Mutating an antibody Fv against the CBM20 domain of Arabidopsis DPE2

The target was the CBM20 domain of the 4-alpha-glucanotransferase DPE2 from Arabidopsis thaliana: SDQDDSVVVQFKICCPDIGEGTSVYVLGTPEKLGNWKVENGLRLNYVDDSIWEADCLIPKADFPIKYRYCKVQKEDSIGFESGGNRELSLHSIGSKQEYIVMSDGLFRAMPWRG

The starting Fv, numbered sequentially along each chain, was: VH: QVQLQESGPGLVKPSETLSLTCTVSGFSLRVAWLHWVRQAPGKGLEWLGVIRPIDLTTYNTPFTSRLTISVDTSKNQFSLKLSSVTAADTAVYYCARSIQGAVPHWGQGTLVTVSS VL: EIVLTQSPDFQSVTPKEKVTITCRASQSVLSELHWYQQKPDQSPKLLIKHAYTLVSGIPSRFSGSGSGTDFTLTINSLEAEDAATYYCQQHRNYRLTFGQGTKLEIK

Predicted complex (target, then binder):
């Protein structure tokens, strides 16, 4: 198959109020998202206006994928977004579509603190 | 292993178009960020532009009217065309690939001289 | 456009001394700043990515620090092979800019 039956997935997140020494990663189930390990995760690029994004090539065999955004400082995770795992399955991708953008909105922070 | 190699004429006449090709291997063009950077003799590095073949081409502002970057995925190549050249365009031209904004992969560079 | 200003432009240094090169950005680039070494007639070589992450294969005497607008490259014990020109680079909004360069010579 073409590129071993892989899909290009672009991850896009808005992460306001991030510290200048902090970056955003995507961690998740496929090897391309580090199998949940920060050292192998997908570091995003800061674009502008609090938007972070990157793409990667994920084998179709790894779907469905689960993932979360994580704040990272000096290679250590300092906080995953709240809520449950985000998910992407192949049934949401047409059989001819090999590129998908996951515009995931805001980084989910804890909603309440006393 | 990632490789990038520039090719093209080393001498271009003023007012003509400088045309270079970069042949690449060792990575997928589908997710690649591919740049042209130049360096005039004795000067610093100057970014010309970037292409991500799926959806994006961005040029450094002074070059927007003269520069075209394109890709040919069937040949594993991407190209630079710079029109209306002058002596100020004499430089070593590098093709390069970035990963998360850093540029770990560079071609060896090719000197292009603009002269009568 | 984000301008990167390096300091100093030129420095002559003695082996085994500590060397510090600074890079100041005209706007915040968070941690999205990278450092390169370039020797004559060679392509630039990435040393440090994302302000502080040492690239595999680069000697541990090199380190980077800073965030926002002020960044530093440090060579903790200079060796003769470190004579070169050093550049910082940022990539905000898909647009790369480089500092003007800092040339290091060995005395």
């Amino acid at each position: 198959s073409d590129q071993d039956d892989s899909v290009v997935v672009q991850f896009k997140i808005c992460c306001p109020d991030i510290g200048e020494g902090t970056s955003v990663y995507v961690l998740g189930t496929p090897e391309k998202l580090g199998n949940w390990k920060v050292e192998n995760g997908l570091r995003l690029n800061y674009v502008d206006d609090s938007i972070w994004e990157a793409d990667c090539l994920i084998p179709k065999a790894d779907f469905p994928i689960k993932y979360r955004y994580c704040k990272v400082q000096k290679e250590d995770s300092i906080g995953f977004e709240s809520g449950g795992n985000r998910e992407l399955s192949l049934h949401s991708i047409g059989s001819k579509q090999e590129y998908i953008v996951m515009s995931d909105g805001l980084f989910r922070a804890m909603p309440w603190r006393g | 292993q990632v490789q990038l190699q520039e090719s093209g004429p080393g001498l271009v006449k003023p007012s003509e178009t400088l045309s270079l090709t970069c042949t690449v291997s060792g990575f997928s063009l589908r997710v690649a960020w591919l740049h042209w950077v130049r360096q005039a003799p004795g000067k610093g590095l100057e970014w010309l532009g970037v292409i991500r073949p799926i959806d994006l081409t961005t040029y450094n502002t002074p070059f927007t009217s003269r520069l075209t970057i394109s890709v040919d995925t069937s040949k594993n190549q991407f190209s630079l065309k710079l029109s209306s050249v002058t002596a100020a365009d004499t430089a070593v031209y590098y093709c390069a690939r970035s990963i998360q904004g850093a540029v770990p992969h560079w071609g060896q560079g090719t000197l292009v001289t603009v002269s009568s | 456009e984000i301008v990167l200003t390096q300091s100093p432009d030129f420095q002559s240094v003695t082996p085994k001394e500590k060397v510090t090169i600074t890079c100041r950005a005209s706007q915040s680039v968070l941690s999205e700043l990278h450092w390169y070494q370039q020797k004559p007639d060679q392509s630039p070589k990435l040393l440090i990515k994302h302000a502080y992450t040492l690239v595999s294969g680069i000697p541990s005497r090199f380190s980077g620090s800073g965030s926002g607008t002020d960044f530093t490259l440090t060579i903790n014990s200079l060796e003769a092979e470190d004579a070169a020109t050093y550049y910082c680079q940022q990539h905000r909004n898909y647009r790369l800019t480089f500092g003007q360069g800092t040339k290091l010579e060995i005395k």

All structures and effects on binding were a prediction model's presumably sensible estimates, not measurements.

The first variant, VH Q100E, ranked worse than the starting design, which remained the reference. In CDR-H3, Gln100 had hydrogen-bonded to the backbone of target Arg43 and rested against both Arg43 and Asn45. Glutamate, which cannot donate that bond, kept only the Arg43 packing, and VL Tyr52 also lost its bond to the backbone of target Lys74. In this setting, the combined losses apparently outweighed any charge attraction.

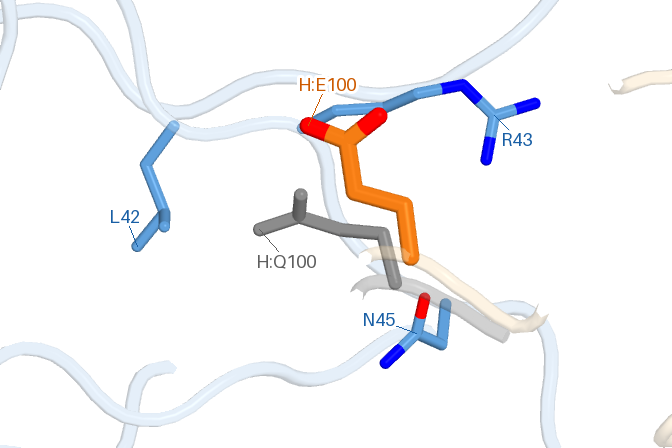
VH Q100E beside target Arg43 and Asn45, with the old side chain gray, the new one orange and target residues blue. Dashes in these pictures mark polar contacts in a single prediction; the text follows the consensus of the predictions, so the two can differ.

VL Y52N, in CDR-L2, was predicted to diminish binding. Asparagine still touched target Lys74 and hydrogen-bonded to it, but the tyrosine's bond to that residue's backbone was gone. The ring's greater reach and surface may have suited the lysine better.

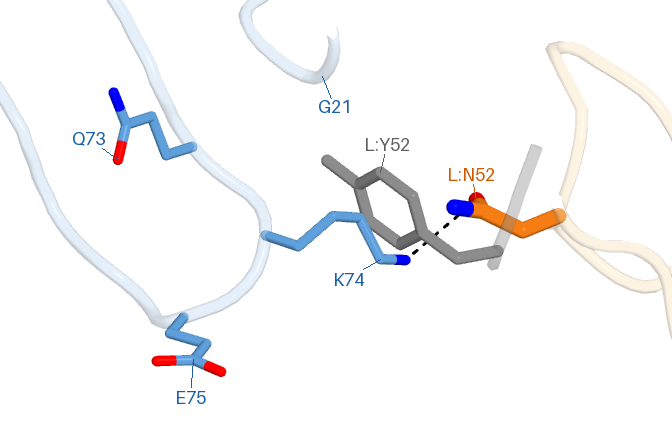
VL Y52N with target Gln73, Lys74 and Glu75.

With VL E32Y, computed binding went down sharply. This CDR-L1 glutamate had formed a salt bridge with target Arg43 and leaned on target Tyr46. The variant could not be placed reliably on the target, so its contacts were unknown, though trading a charge partner for a bulky neutral ring was a plausible cause.

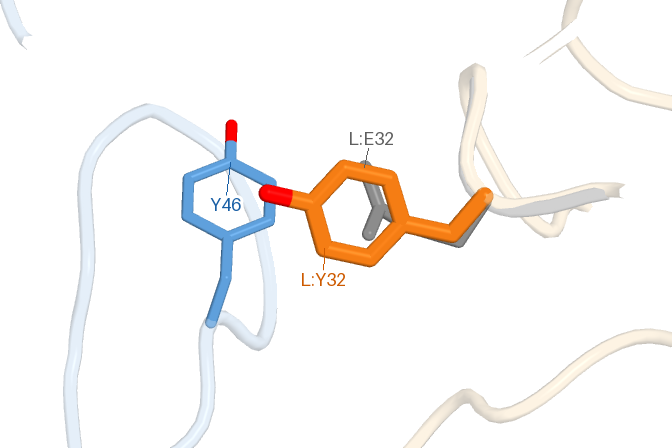
VL E32Y near target Tyr46, with the old binder laid onto the new pose.

VH R30L left the ranking about level and was not kept. In CDR-H1, Arg30 had bonded to the backbone of target Ser6, touched Val8 and paired with Glu98, whereas leucine met only target Gln3. New contacts elsewhere, including a hydrogen bond from VL Asn93 to target Asp48, may have compensated.

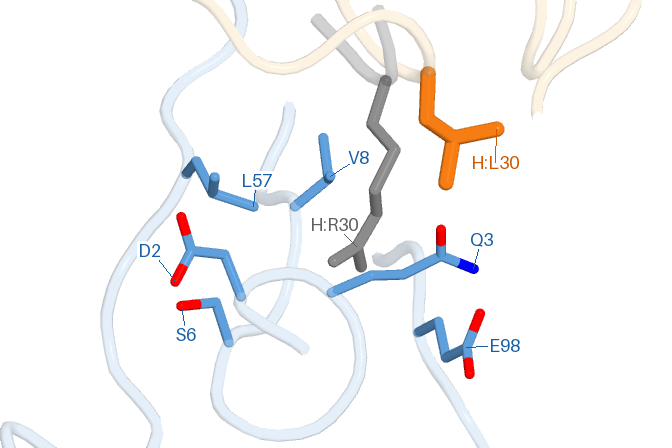
VH R30L among target Gln3, Ser6, Val8 and Glu98.

VL H50E was expected to reduce affinity greatly. The CDR-L2 histidine had lain against target Arg43 and hydrogen-bonded to it, and no trustworthy complex emerged with glutamate. An acid might seem a natural partner for arginine, but VL Glu32 already supplied one, and a second may have crowded like charges while sacrificing the ring's packing.

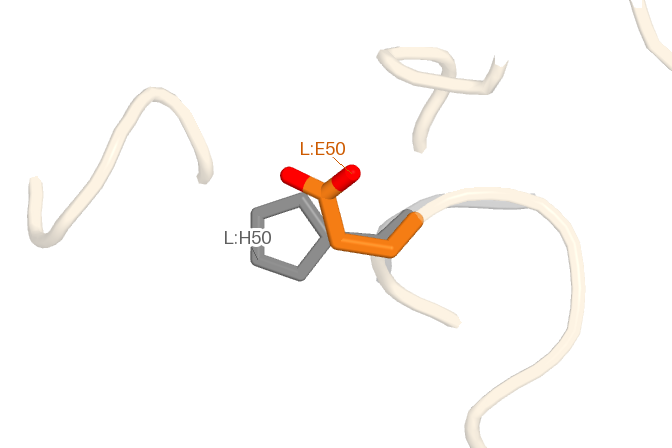
VL H50E, with the old binder laid onto the new pose and no target residue near enough to draw.

VH Q100R was far inferior by the score. Where glutamine had engaged target Arg43 and Asn45, arginine left the binding arrangement uncertain. A long, positive side chain was probably unwelcome so near the target's own arginine.

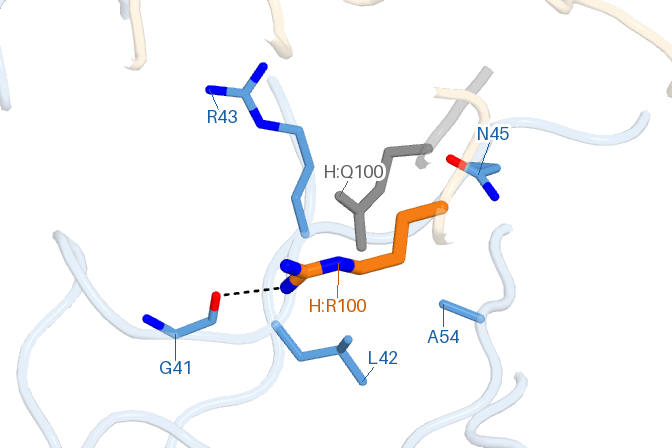
VH Q100R with target Leu42, Arg43 and Asn45.

VH W33R was predicted to boost binding greatly, and this variant became the reference. The CDR-H1 tryptophan had only grazed target Asp55, while arginine formed salt bridges with both Glu53 and Asp55, neighbours on one face of a target strand. VH Arg52 gave up its own bridge to Asp55, and VH Pro53 settled against that residue. The acidic pair seemed much better served by a positive group at this position than by an aromatic ring.

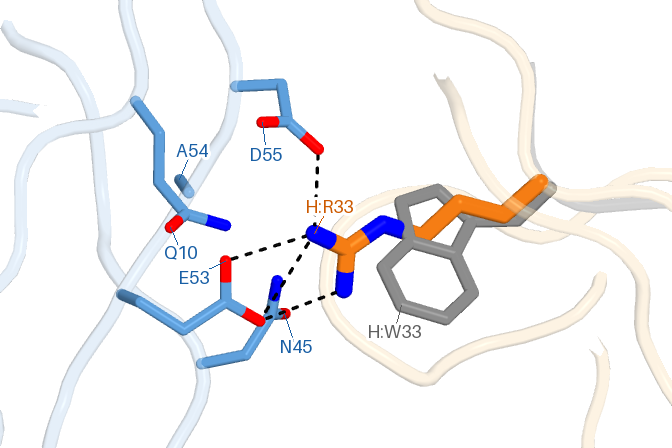
VH W33R with target Asn45, Glu53 and Asp55.

On that background, VL Y94R ranked worse. The CDR-L3 tyrosine had packed against target Val47 and Glu53 and hydrogen-bonded to the latter. Arginine kept the Val47 contact and paired with Glu53, but sat near the like charge of target Lys12, and VH Arg33 lost both its salt bridges. The added arginine probably competed for an acidic patch that already had a partner.

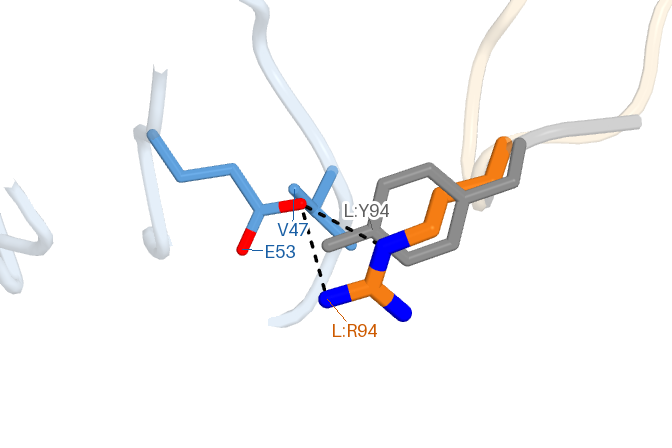
VL Y94R with target Val47 and Glu53.

VH Q100E, now tried alongside VH Arg33, made computed binding go up and was carried forward. As before, glutamate lost the bond to the backbone of target Arg43 while staying packed against that residue. This time, however, the reference glutamine had no packing with target Asn45 to forfeit. Attraction to Arg43 may therefore have tipped the balance, although no salt bridge appeared and the contacts did not fully explain the reversal.

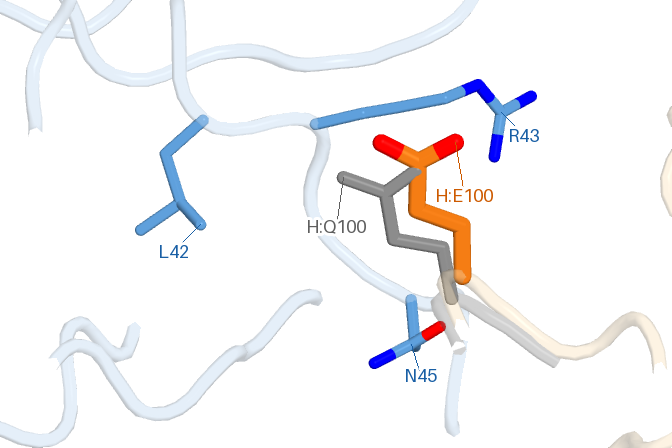
VH Q100E with target Leu42, Arg43 and Asn45.

VL L30K made little difference to predicted binding, so leucine stayed. From CDR-L1, it had nestled against target Glu20, Tyr46 and Trp52. Lysine kept the first two contacts, presumably through its aliphatic stem, but lost Trp52 and formed no salt bridge with Glu20.

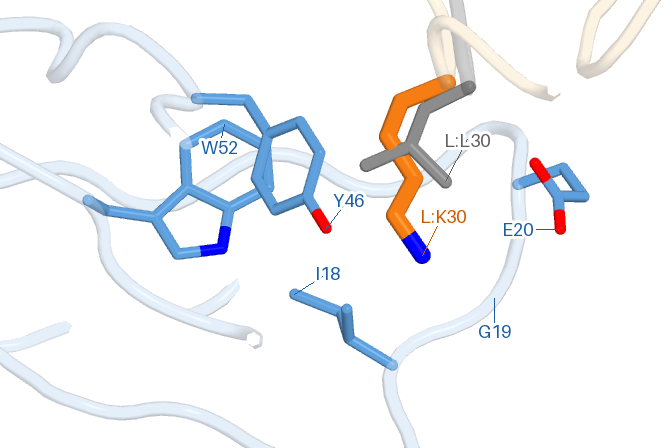
VL L30K among target Glu20, Tyr46 and Trp52.

The VL R92V variant ranked about even with the reference and was set aside. In CDR-L3, arginine had touched target Tyr46 and formed a salt bridge with Asp48, whereas valine simply packed against both. Nonpolar contact seemed an adequate substitute for that charge pair.

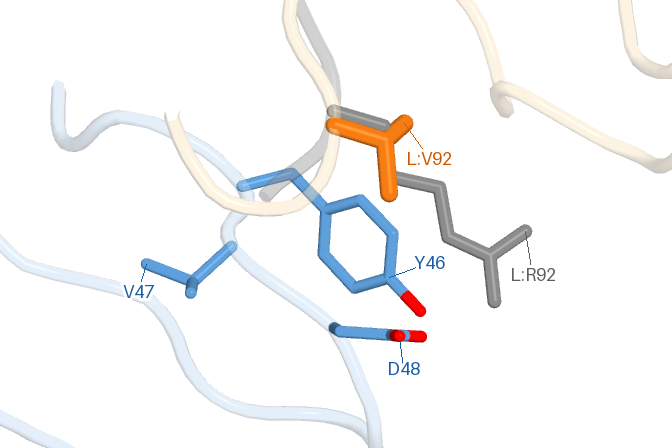
VL R92V with target Tyr46, Val47 and Asp48.

VL H91L was slightly superior by the score and joined the reference. The CDR-L3 histidine had only brushed target Asn45 and Tyr46, and leucine just skimmed Tyr46. Nearby VL Asn93 gained packing against target Asp48, so the loop may have settled a little differently, but the direct contacts offered little explanation.

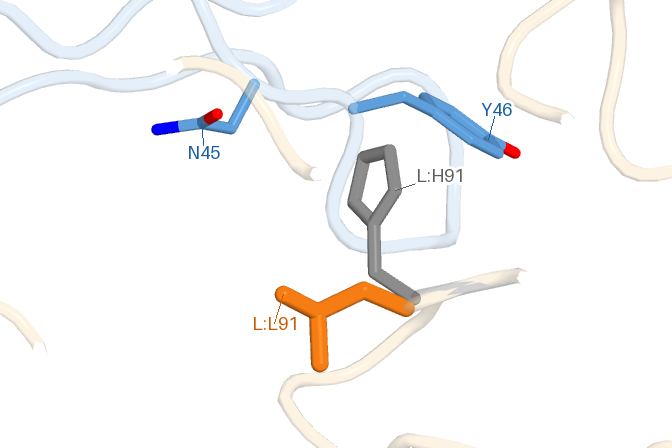
VL H91L beside target Asn45 and Tyr46.

The reversion VH R33W was predicted to diminish binding severely. Tryptophan rested against target Asn45 and could not replace the salt bridges to Glu53 and Asp55. This supported the view that charge pairing at VH position 33 mattered, even with VH Glu100 and VL Leu91 present.

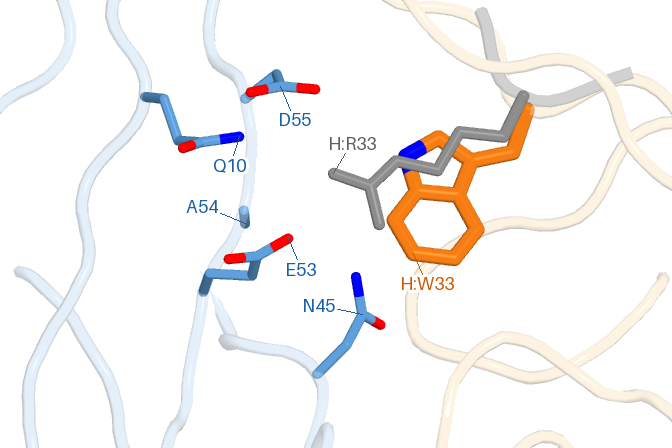
VH R33W with target Asn45, Glu53 and Asp55.

VH S28W, in CDR-H1, was expected to reduce affinity. Serine had scarcely reached target Leu57, while tryptophan packed against Leu57 and Gln3 and hydrogen-bonded to Gln3. Meanwhile, VH Arg30 lost its bond to the backbone of target Ser6, VH Val31 left target Val8, and VL Tyr52 no longer packed against target Lys74. The large ring may have won its local contacts by shifting the wider interface.

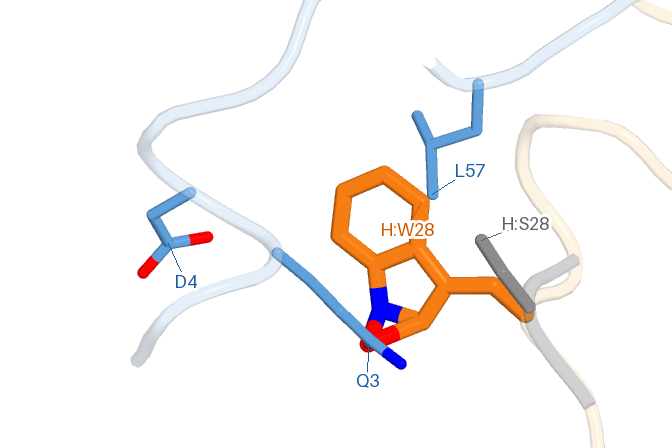
VH S28W with target Gln3, Asp4 and Leu57.

Computed binding held roughly steady with VL E32D, which was not adopted. Aspartate preserved the salt bridge to target Arg43 despite its shorter reach. Set beside the tyrosine variant, this suggested that the negative charge mattered more than the exact length of the side chain.

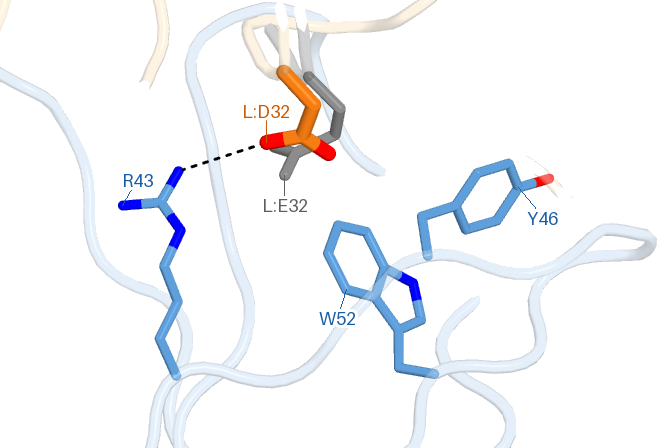
VL E32D with target Arg43, Tyr46 and Trp52.

VH S28M ranked about the same as the reference, which kept its serine. Methionine extended a marginal contact with target Leu57 into packing against Asp2, Gln3 and Leu57, while VH Val31 again lost target Val8. The flexible chain avoided the other losses seen with tryptophan, perhaps explaining why it was tolerated.

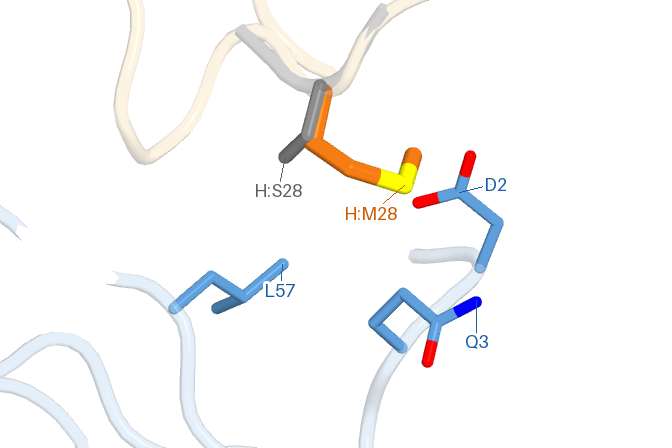
VH S28M with target Asp2, Gln3 and Leu57.

The best design overall carried VH W33R, VH Q100E and VL H91L. It ranked far better than the start, and its interface was predicted with confidence.

Its sequence was: VH: QVQLQESGPGLVKPSETLSLTCTVSGFSLRVARLHWVRQAPGKGLEWLGVIRPIDLTTYNTPFTSRLTISVDTSKNQFSLKLSSVTAADTAVYYCARSIEGAVPHWGQGTLVTVSS VL: EIVLTQSPDFQSVTPKEKVTITCRASQSVLSELHWYQQKPDQSPKLLIKHAYTLVSGIPSRFSGSGSGTDFTLTINSLEAEDAATYYCQQLRNYRLTFGQGTKLEIK

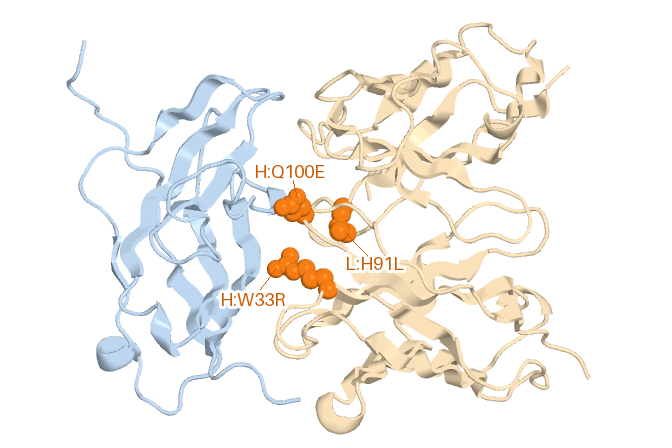
The whole final complex, with the target pale blue, the binder pale orange and side chains that differ from the start as orange spheres.

Taken together, the predictions favored a binder that matched two oppositely charged sites on the target. The acidic pair, Glu53 and Asp55, was best met by arginine at VH 33, the source of the largest gain, with tyrosine at VL 94 beside it. Target Arg43 was best met by an acid of either length at VL 32, histidine at VL 50 and, once VH Arg33 was in place, glutamate at VH 100. Tyrosine was preferred to asparagine at VL 52, against target Lys74, and leucine had a slight edge at VL 91. Hydrogen bonds from VL Ser28 and Ser31 to target Glu20, and from the VL Asn93 backbone to target Val47, were present in both the starting and final models, but those positions went untested.

VH 30, VL 30 and VL 92 each tolerated a substitution that changed the charge, so not every salt bridge appeared essential. The predictions disfavored arginine at VH 100 or VL 94, near positive target residues, as well as tyrosine at VL 32, an extra acid at VL 50, and tryptophan at VH 28 or VH 33.